The target is a 4Fe-4S ferredoxin-type domain-containing protein from Nanoarchaeota.

Target sequence: MKKIYYSIIKELCINCGACVVISPKSFTIDENKKVIESKKYTENLEEIESILLAKKVCPTGAIVTEEI

Starting nanobody, numbered sequentially rather than by an antibody scheme: QVQLQESGGGLVQAGGSLRLSCAASGNIDHVHVYGWYRQAPGKEREFVAGIDNVRPFYADSVKGRFTISRDNAKNTVYLQMNSLKPEDTAVYYCAAFDMRDMELYWGQGTQVTVSS

Here is the predicted structure of the unmutated complex.
Amino acid sequence: MKKIYYSIIKELCINCGACVVISPKSFTIDENKKVIESKKYTENLEEIESILLAKKVCPTGAIVTEEI
Amino acid sequence: QVQLQESGGGLVQAGGSLRLSCAASGNIDHVHVYGWYRQAPGKEREFVAGIDNVRPFYADSVKGRFTISRDNAKNTVYLQMNSLKPEDTAVYYCAAFDMRDMELYWGQGTQVTVSS
């Protein structure tokens, strides 16, 4: 089963919200009003597709992924 | 606050087309990303399409069939749905991300039913 880890490089993120719109289960807003990963890991195929789309769409390349 | 109002849903035969509209109002000066979601009965809400200022992006399941666009003068986002399939049947929701308050806002949804 395909699995993915993902994270946001906070220094590159401009908090535009595109990833939250694309994958709200995978990206959320923290207590400091910053975009953050909700859970860092998923096996759900639909979530994996949306995370990879969010990575592709990110204007600054702030989303990194690792497939296992 | 951001208010979103969807319209344009309805009943259509497979292979047909519909155009959804999402009118945005309220404090929208810092809304730069809009999206469309859908939720079929018994399923979770899923991303369909989104747009920042001018760049569209799509879920794989609708790519090539659906087109998102926006009219900034009318503060309206559109979803043109072509080549509709029964599996596209869902309530479609408009969403907007407000960069000032960092919140995702939702419309009330519009029903799309595609009959075979």

Every structure and outcome here is a computed prediction, and none has been checked at the bench.

Round 1 tries V33N in the binder's CDR1, where the valine rests against A18 and V21 on a target helix. Is this variant predicted to bind more strongly or more weakly than the starting design, our first reference?

Result: Much more weakly, with no reliable bound pose. A polar amide is probably a poor partner for these small, nonpolar side chains.

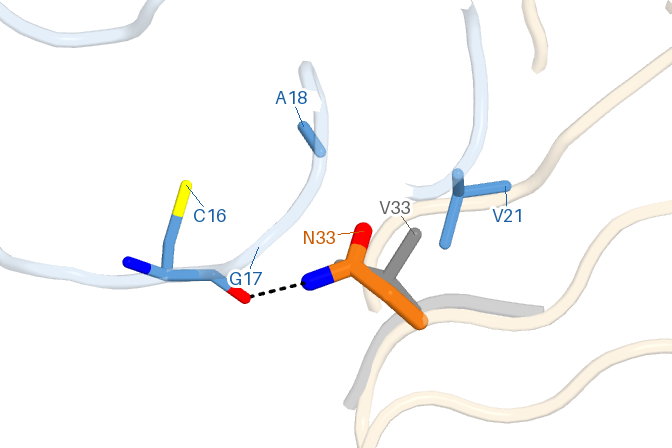
V33N near target C16, G17, A18 and V21, with the old side chain in gray, the new one in orange and target residues in blue. Only one of the repeated predictions is pictured each time, with dashes for its possible hydrogen bonds; the description keeps to bonds found in a majority of the models.

Round 2 makes I28T, at a CDR1 position with no lasting target contact. Does it reduce the predicted affinity?

Result: No, it leaves it about as is. The threonine also stays clear of the target, and although binder H32 now touches target C16, the reference stands.

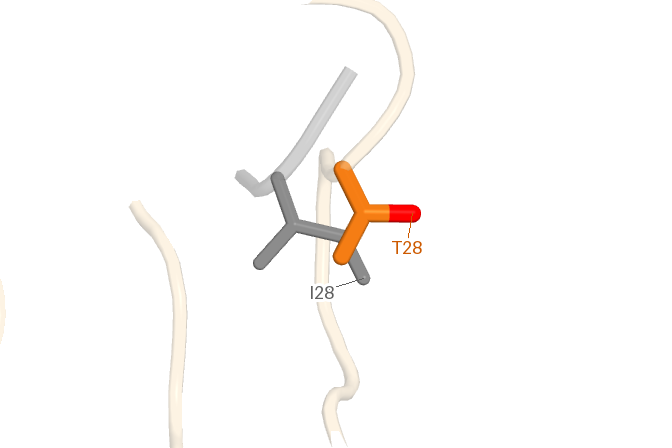
I28T, with no target residue near enough to draw.

Round 3 combines V33Q+F97H. Binder V33 touches target A18 and V21, while F97 in CDR3 lies across target C16, G17, V20 and I29. Might this variant be expected to bind more poorly?

Result: Yes, far poorer binding is expected, and the complex cannot be modelled with confidence. Both mutations bring polar groups to a largely nonpolar surface. The glutamine could be enough, given round 1, so the histidine's share is unknown.

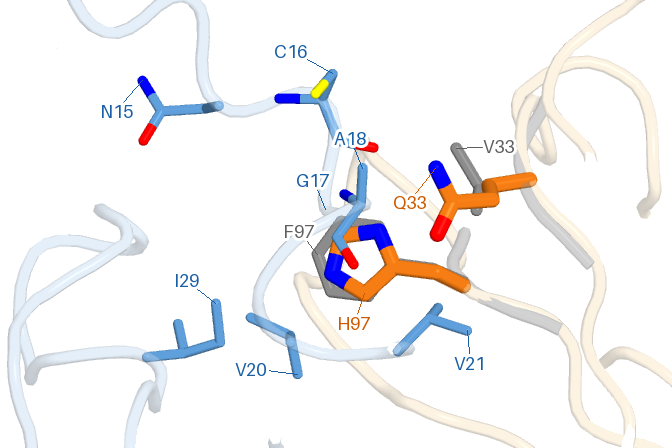
V33Q+F97H laid onto the earlier pose, with target residues including C16, A18, V20, V21 and I29.

Round 4 brings A59R+M99Q. The CDR2 alanine only grazes target L53, and the CDR3 methionine leans on target C16. What is the net effect on predicted binding?

Result: A net gain, making this the new reference. R59 forms a salt bridge with target E49, while Q99 stays against C16 and adds a hydrogen bond to its backbone. Either new polar contact could account for the improvement, and both mutations carry forward.

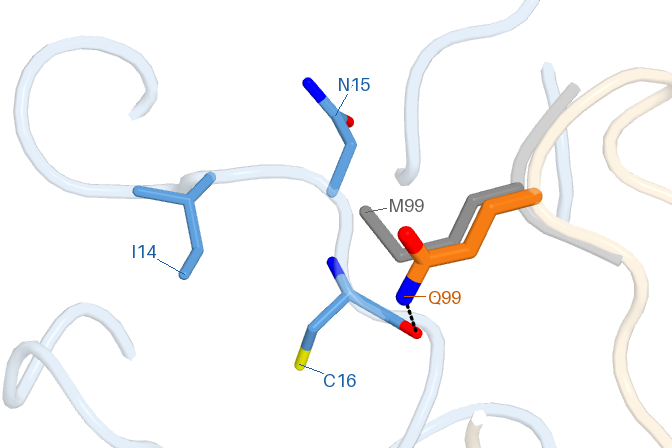
M99Q beside target I14, N15 and C16.

Round 5 tests R55L+M102I. In CDR2, R55 lies against target V57 and hydrogen-bonds to its backbone. In CDR3, M102 touches target N15, I29 and K33. Is the variant a stronger or weaker binder in the model?

Result: Weaker. L55, whose side chain cannot hydrogen-bond, falls out of contact, and I102 keeps I29 and K33 but misses N15. Binder E103 gains a salt bridge to target K33, while binder Y37 loses a hydrogen bond to the target's I22 backbone and binder L104 leaves target P24. Either mutation could be responsible.

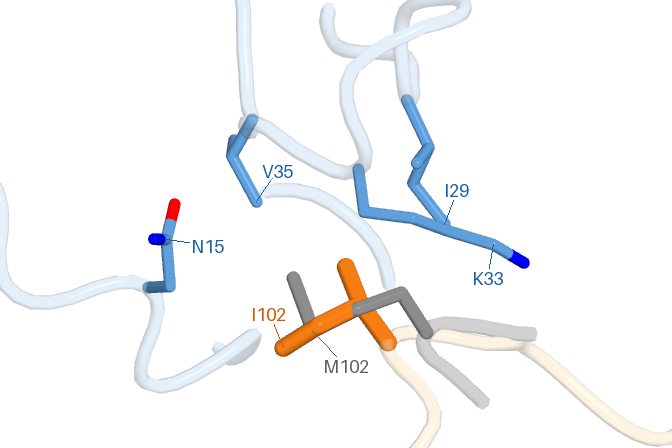
M102I among target N15, I29, K33 and V35.

Round 6 pairs G35S+F57D. The CDR1 glycine just brushes target V21, and the CDR2 phenylalanine sits on target I22 and V57, spanning two helices. Does the pair lower the computed affinity?

Result: Yes, sharply, and no convincing pose emerges. A charged aspartate seems ill suited to this greasy patch, though the serine may also crowd V21.

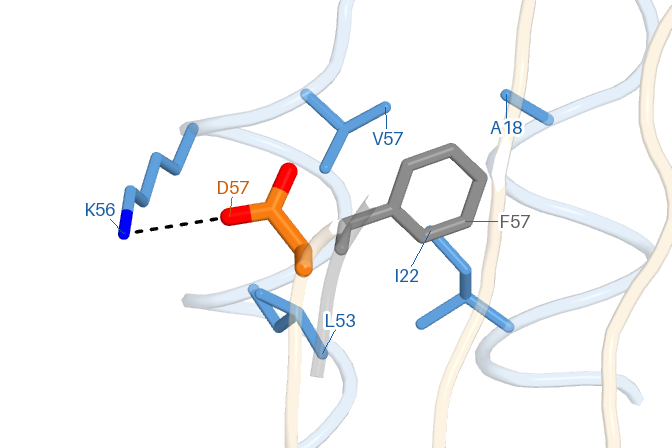
F57D facing target A18, I22, L53, K56 and V57.

Round 7 reverses a charge in CDR3 with R100E. The arginine has no consistent contact with the target. Should we expect poorer binding?

Result: No, binding should be similar. The glutamate finds no partner either, which suggests that charge matters little here. The reference keeps its arginine.

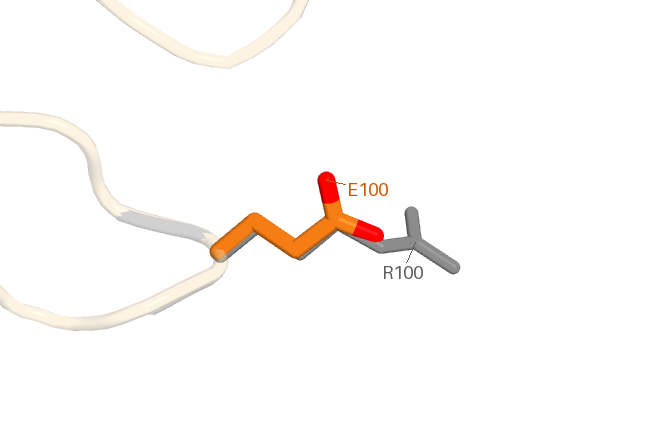
R100E, with no target residue within drawing range.

Round 8 revisits CDR3 with Q99F. The glutamine touches target C16 and hydrogen-bonds to its backbone. What does the swap do to predicted binding overall?

Result: It brings a large net loss. The phenylalanine still touches C16 but cannot make the hydrogen bond. The original methionine lacked that bond too, so the ring's bulk and rigidity may be part of the problem.

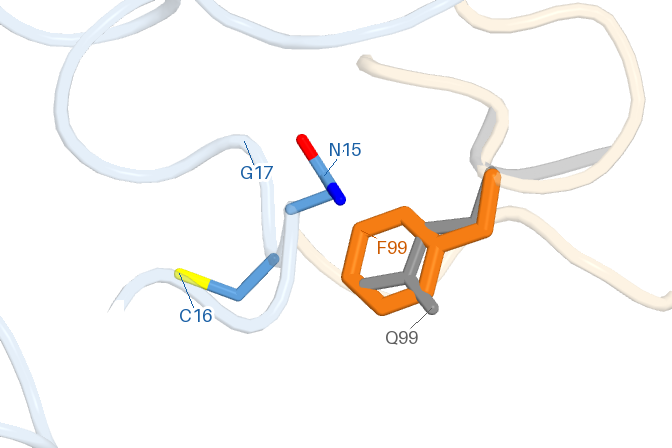
Q99F next to target N15, C16 and G17.

Round 9 introduces G35N+R55N. Binder G35 scarcely reaches target V21, while R55 holds target V57 through packing and a backbone hydrogen bond. Is the predicted binding stronger or weaker than the reference's?

Result: Far weaker, with no trustworthy pose. Asparagine may be too big at 35, where glycine has no side chain to accommodate, or too short at 55 to stand in for arginine. This round cannot separate the two.

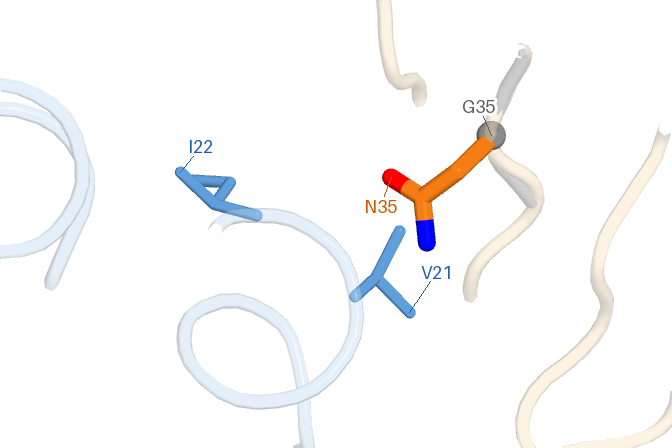
G35N laid onto the earlier pose, near target V21 and I22.

Round 10 lengthens a CDR3 side chain with D101E. The aspartate hydrogen-bonds to target K33 through its own backbone. Does this cut the modelled affinity?

Result: No, it stays about level, and the reference is unchanged. E101 makes the same bond, as one might expect when the interaction uses the main chain.

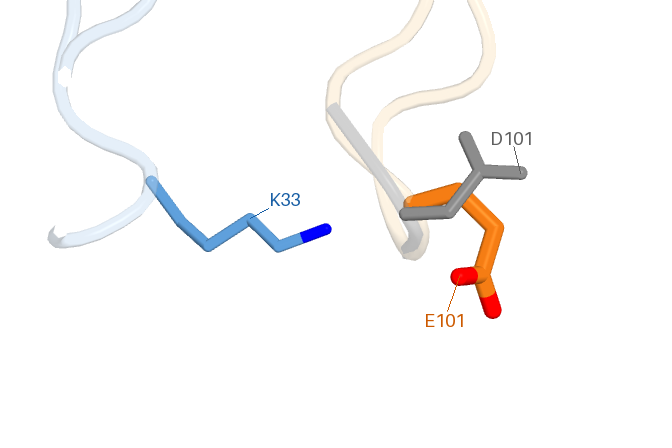
D101E beside target K33.

Round 11 tries R59Y, at the CDR2 arginine that forms a salt bridge with target E49. Might the variant be expected to bind less well?

Result: Yes, poorer binding is expected. The tyrosine lies against E49 but has no positive charge to offer it. Contact alone apparently cannot replace the ion pair, which suggests that the arginine contributed in round 4.

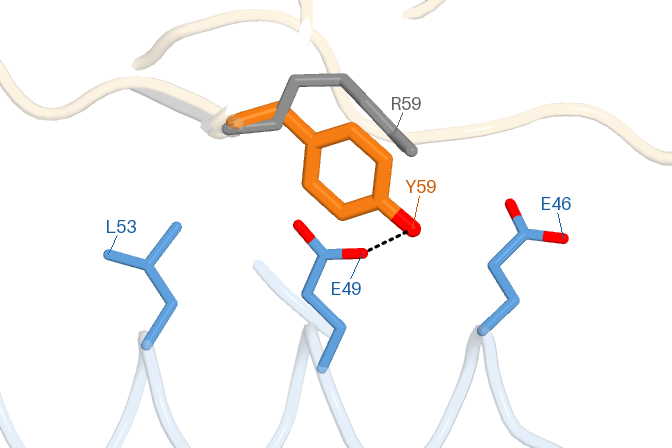
R59Y near target E46, E49 and L53.

Round 12 takes M102I on its own, replacing the methionine that touches target N15, I29 and K33. What is the net effect on computed binding?

Result: A net loss. As in round 5, the isoleucine retains I29 and K33 but not N15, and binder L104 slips off target P24. A shorter, branched side chain probably fits less well than flexible methionine. This mutation could explain round 5 by itself, leaving the cost of R55L uncertain.

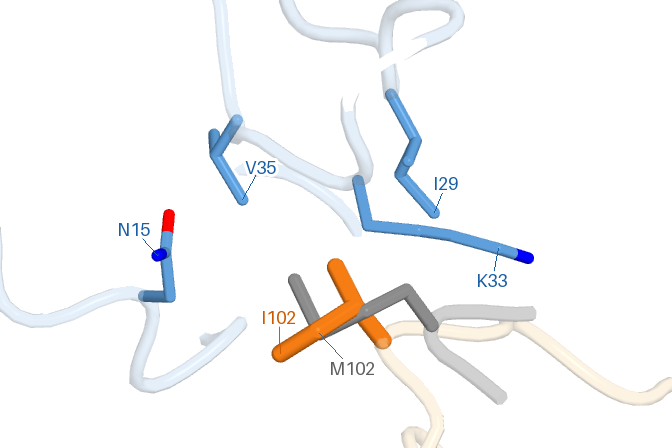
M102I with target N15, I29, K33 and V35 around it.

Round 13 makes F57P in CDR2, where the aromatic ring covers target I22 and V57. Is this a stronger or weaker binder, by prediction?

Result: Much weaker, and the model cannot settle on a bound arrangement. Proline offers far less surface to the two helices and may also distort the binder's backbone.

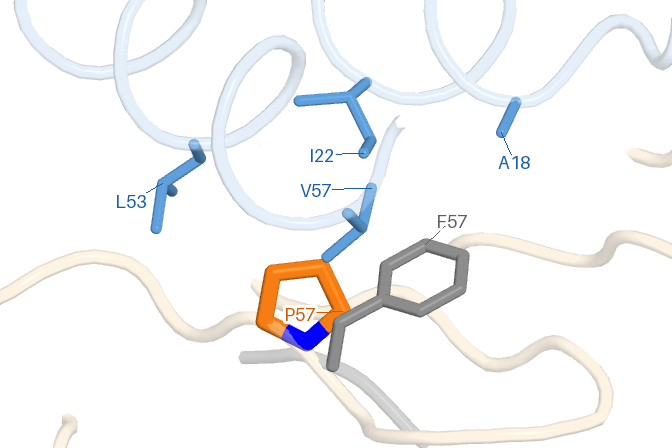
F57P opposite target A18, I22, L53 and V57.

Round 14 tests M102Q, putting a polar side chain of similar length where methionine meets target N15, I29 and K33. Does it reduce the predicted affinity?

Result: Yes, it does, even though Q102 touches I29 and K33 and hydrogen-bonds to the N15 backbone. Reaching N15 is evidently not enough. Taken with the isoleucine result, this suggests the site prefers a side chain that is both long and nonpolar.

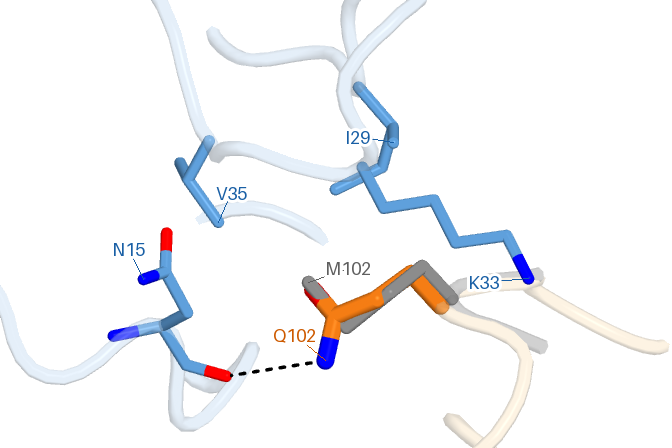
M102Q amid target N15, I29, K33 and V35.

Round 15 turns to D52L, at a CDR2 aspartate that makes no stable contact with the target. Would we expect this variant to bind more poorly?

Result: No, it should bind better, and it becomes the reference. The leucine settles against P59 in a target loop, a nonpolar surface the aspartate left unused. That contact seems to outweigh two losses: binder D101's backbone hydrogen bond to target K33 and binder L104's contact with target P24.

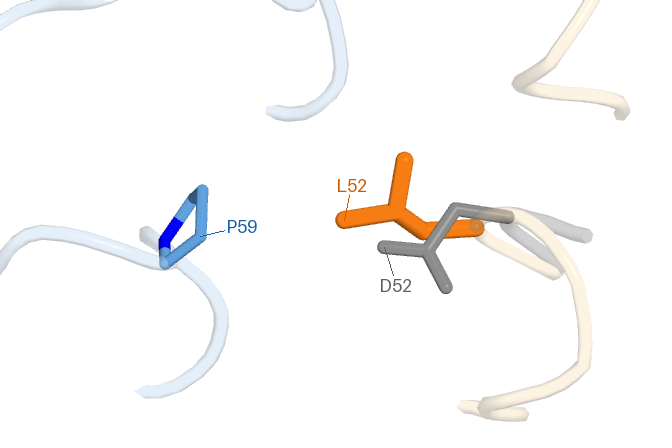
D52L beside target P59.

Round 16 combines F57I+D101Y. Binder F57 rests on target I22 and V57, while D101 now only skims target K33. Where does predicted binding end up on balance?

Result: At a large net loss. I57 touches V57 and L53 but not I22, and Y101 remains marginal to K33. Binder F47 loses target V21, binder L52 loses target P59, and binder R55 gives up its hydrogen bond. The framework meanwhile makes new contacts with target E46, and binder E44 comes close to the like-charged target E47. The binder seems to shift without the ring at 57, though the tyrosine may share the blame.

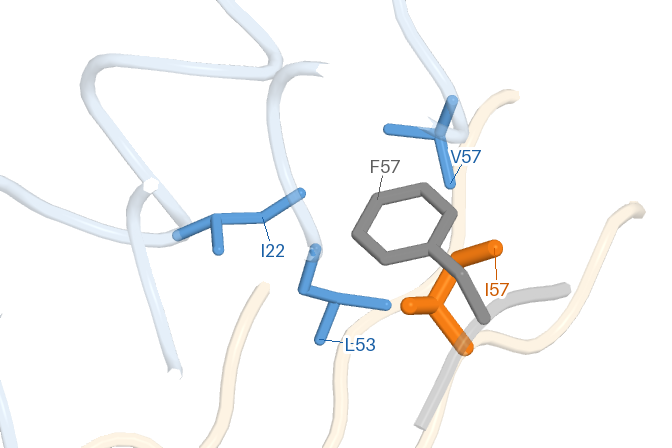
F57I near target I22, L53 and V57.

Round 17 enlarges a CDR2 ring with Y58W. The tyrosine makes only glancing contact with target L53. Is the variant modelled as stronger or weaker than the reference?

Result: Neither, it is about on par and is not adopted. The tryptophan is just as peripheral. Binder R59 drops a salt bridge that it makes to target E46 in the current reference, with no clear predicted cost.

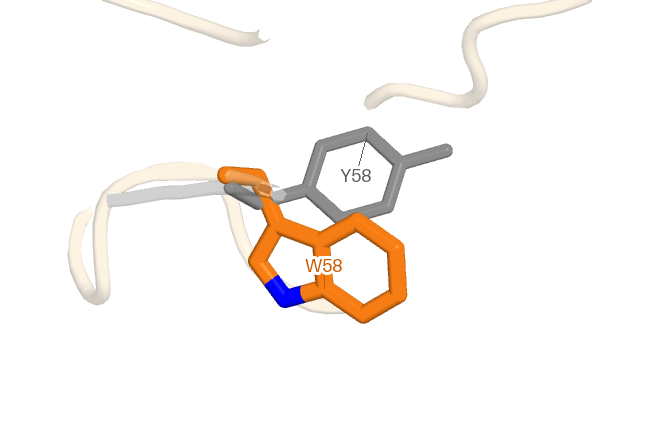
Y58W, with no target residue close enough to show.

Round 18 replaces two CDR2 arginines with R55I+R59Q. R55 touches target V57 and bonds to its backbone, and R59 pairs with target E46 and E49. Does this diminish the expected affinity?

Result: Yes, it does. I55 loses hold of the target, Q59 merely grazes L53, and binder D60 loses its backbone hydrogen bond to target E49, along with an unfavorable closeness to that residue's charge. The missing salt bridges are a plausible cause, in line with round 11, but the loss at 55 may contribute.

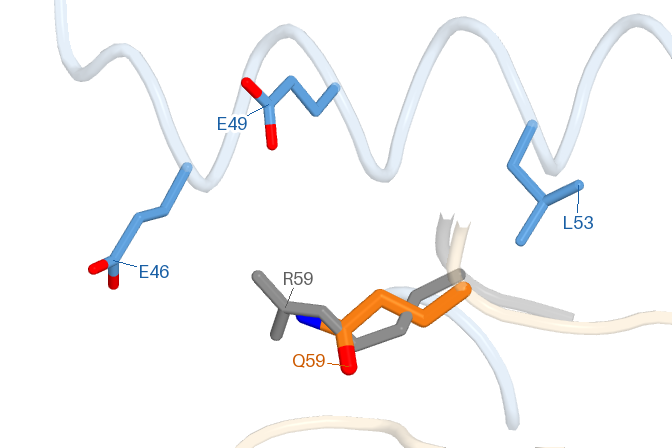
R59Q near target E46, E49 and L53.

Round 19 tries R59G+F97P. Binder R59 makes salt bridges with target E46 and E49, and F97 covers target C16, G17, V20 and I29. Might this variant be expected to bind worse?

Result: Yes, much worse binding is expected, with no dependable pose. Glycine removes the charge, while proline removes the aromatic surface and may reshape CDR3. Their separate effects are unknown.

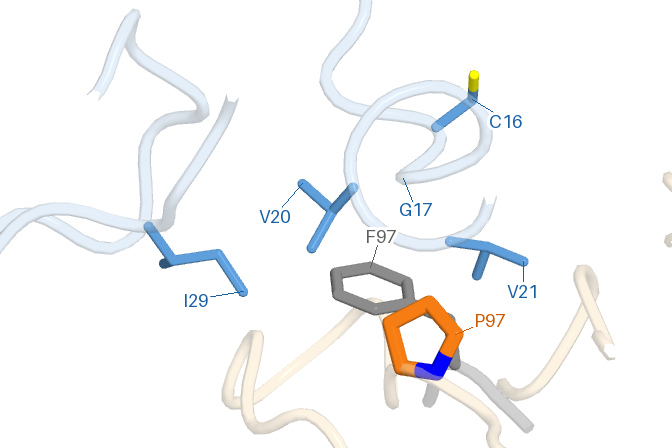
F97P with target C16, G17, V20, V21 and I29.

The best design overall is the reference from round 15, carrying D52L+A59R+M99Q. It is predicted to bind far better than the starting nanobody, and its interface is modelled with moderate confidence.

Final sequence: QVQLQESGGGLVQAGGSLRLSCAASGNIDHVHVYGWYRQAPGKEREFVAGILNVRPFYRDSVKGRFTISRDNAKNTVYLQMNSLKPEDTAVYYCAAFDQRDMELYWGQGTQVTVSS

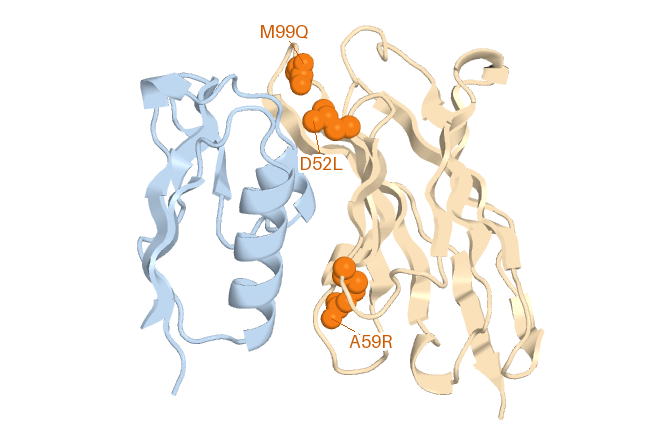
The final complex, with the target in pale blue, the binder in pale orange and the side chains that differ from the start as orange spheres.

Against this target, the predictions favor a nonpolar core over the helix bearing A18, V20, V21 and I22 and the neighboring L53 and V57. On the binder, that means a small hydrophobic residue like valine at 33 and a phenylalanine at 57. F97 and G35 also look worth keeping, though each was changed only alongside another mutation. Framework residues Y37 and F47 extend this core, and binder E44 pairs with target K25, but none of these three was varied.

Around the core, the predictions favor leucine at binder position 52 to meet target P59, a positive charge at 59 for target E49 and E46, and a long, flexible, nonpolar methionine at 102 for target N15, I29 and K33. At 99, glutamine fares much better than phenylalanine against target C16, although its hydrogen bond is absent from the final model. Arginine at 55 supplies a bond to the target's V57 backbone, but its value was never isolated.

The changes to avoid, by these predictions, are polar groups in the core, loss of the ring at 57, a bulky ring at 99, a neutral residue at 59, and a branched or polar one at 102. The single mutations tried at binder positions 28, 58, 100 and 101, whose side chains do little at the interface, make little predicted difference.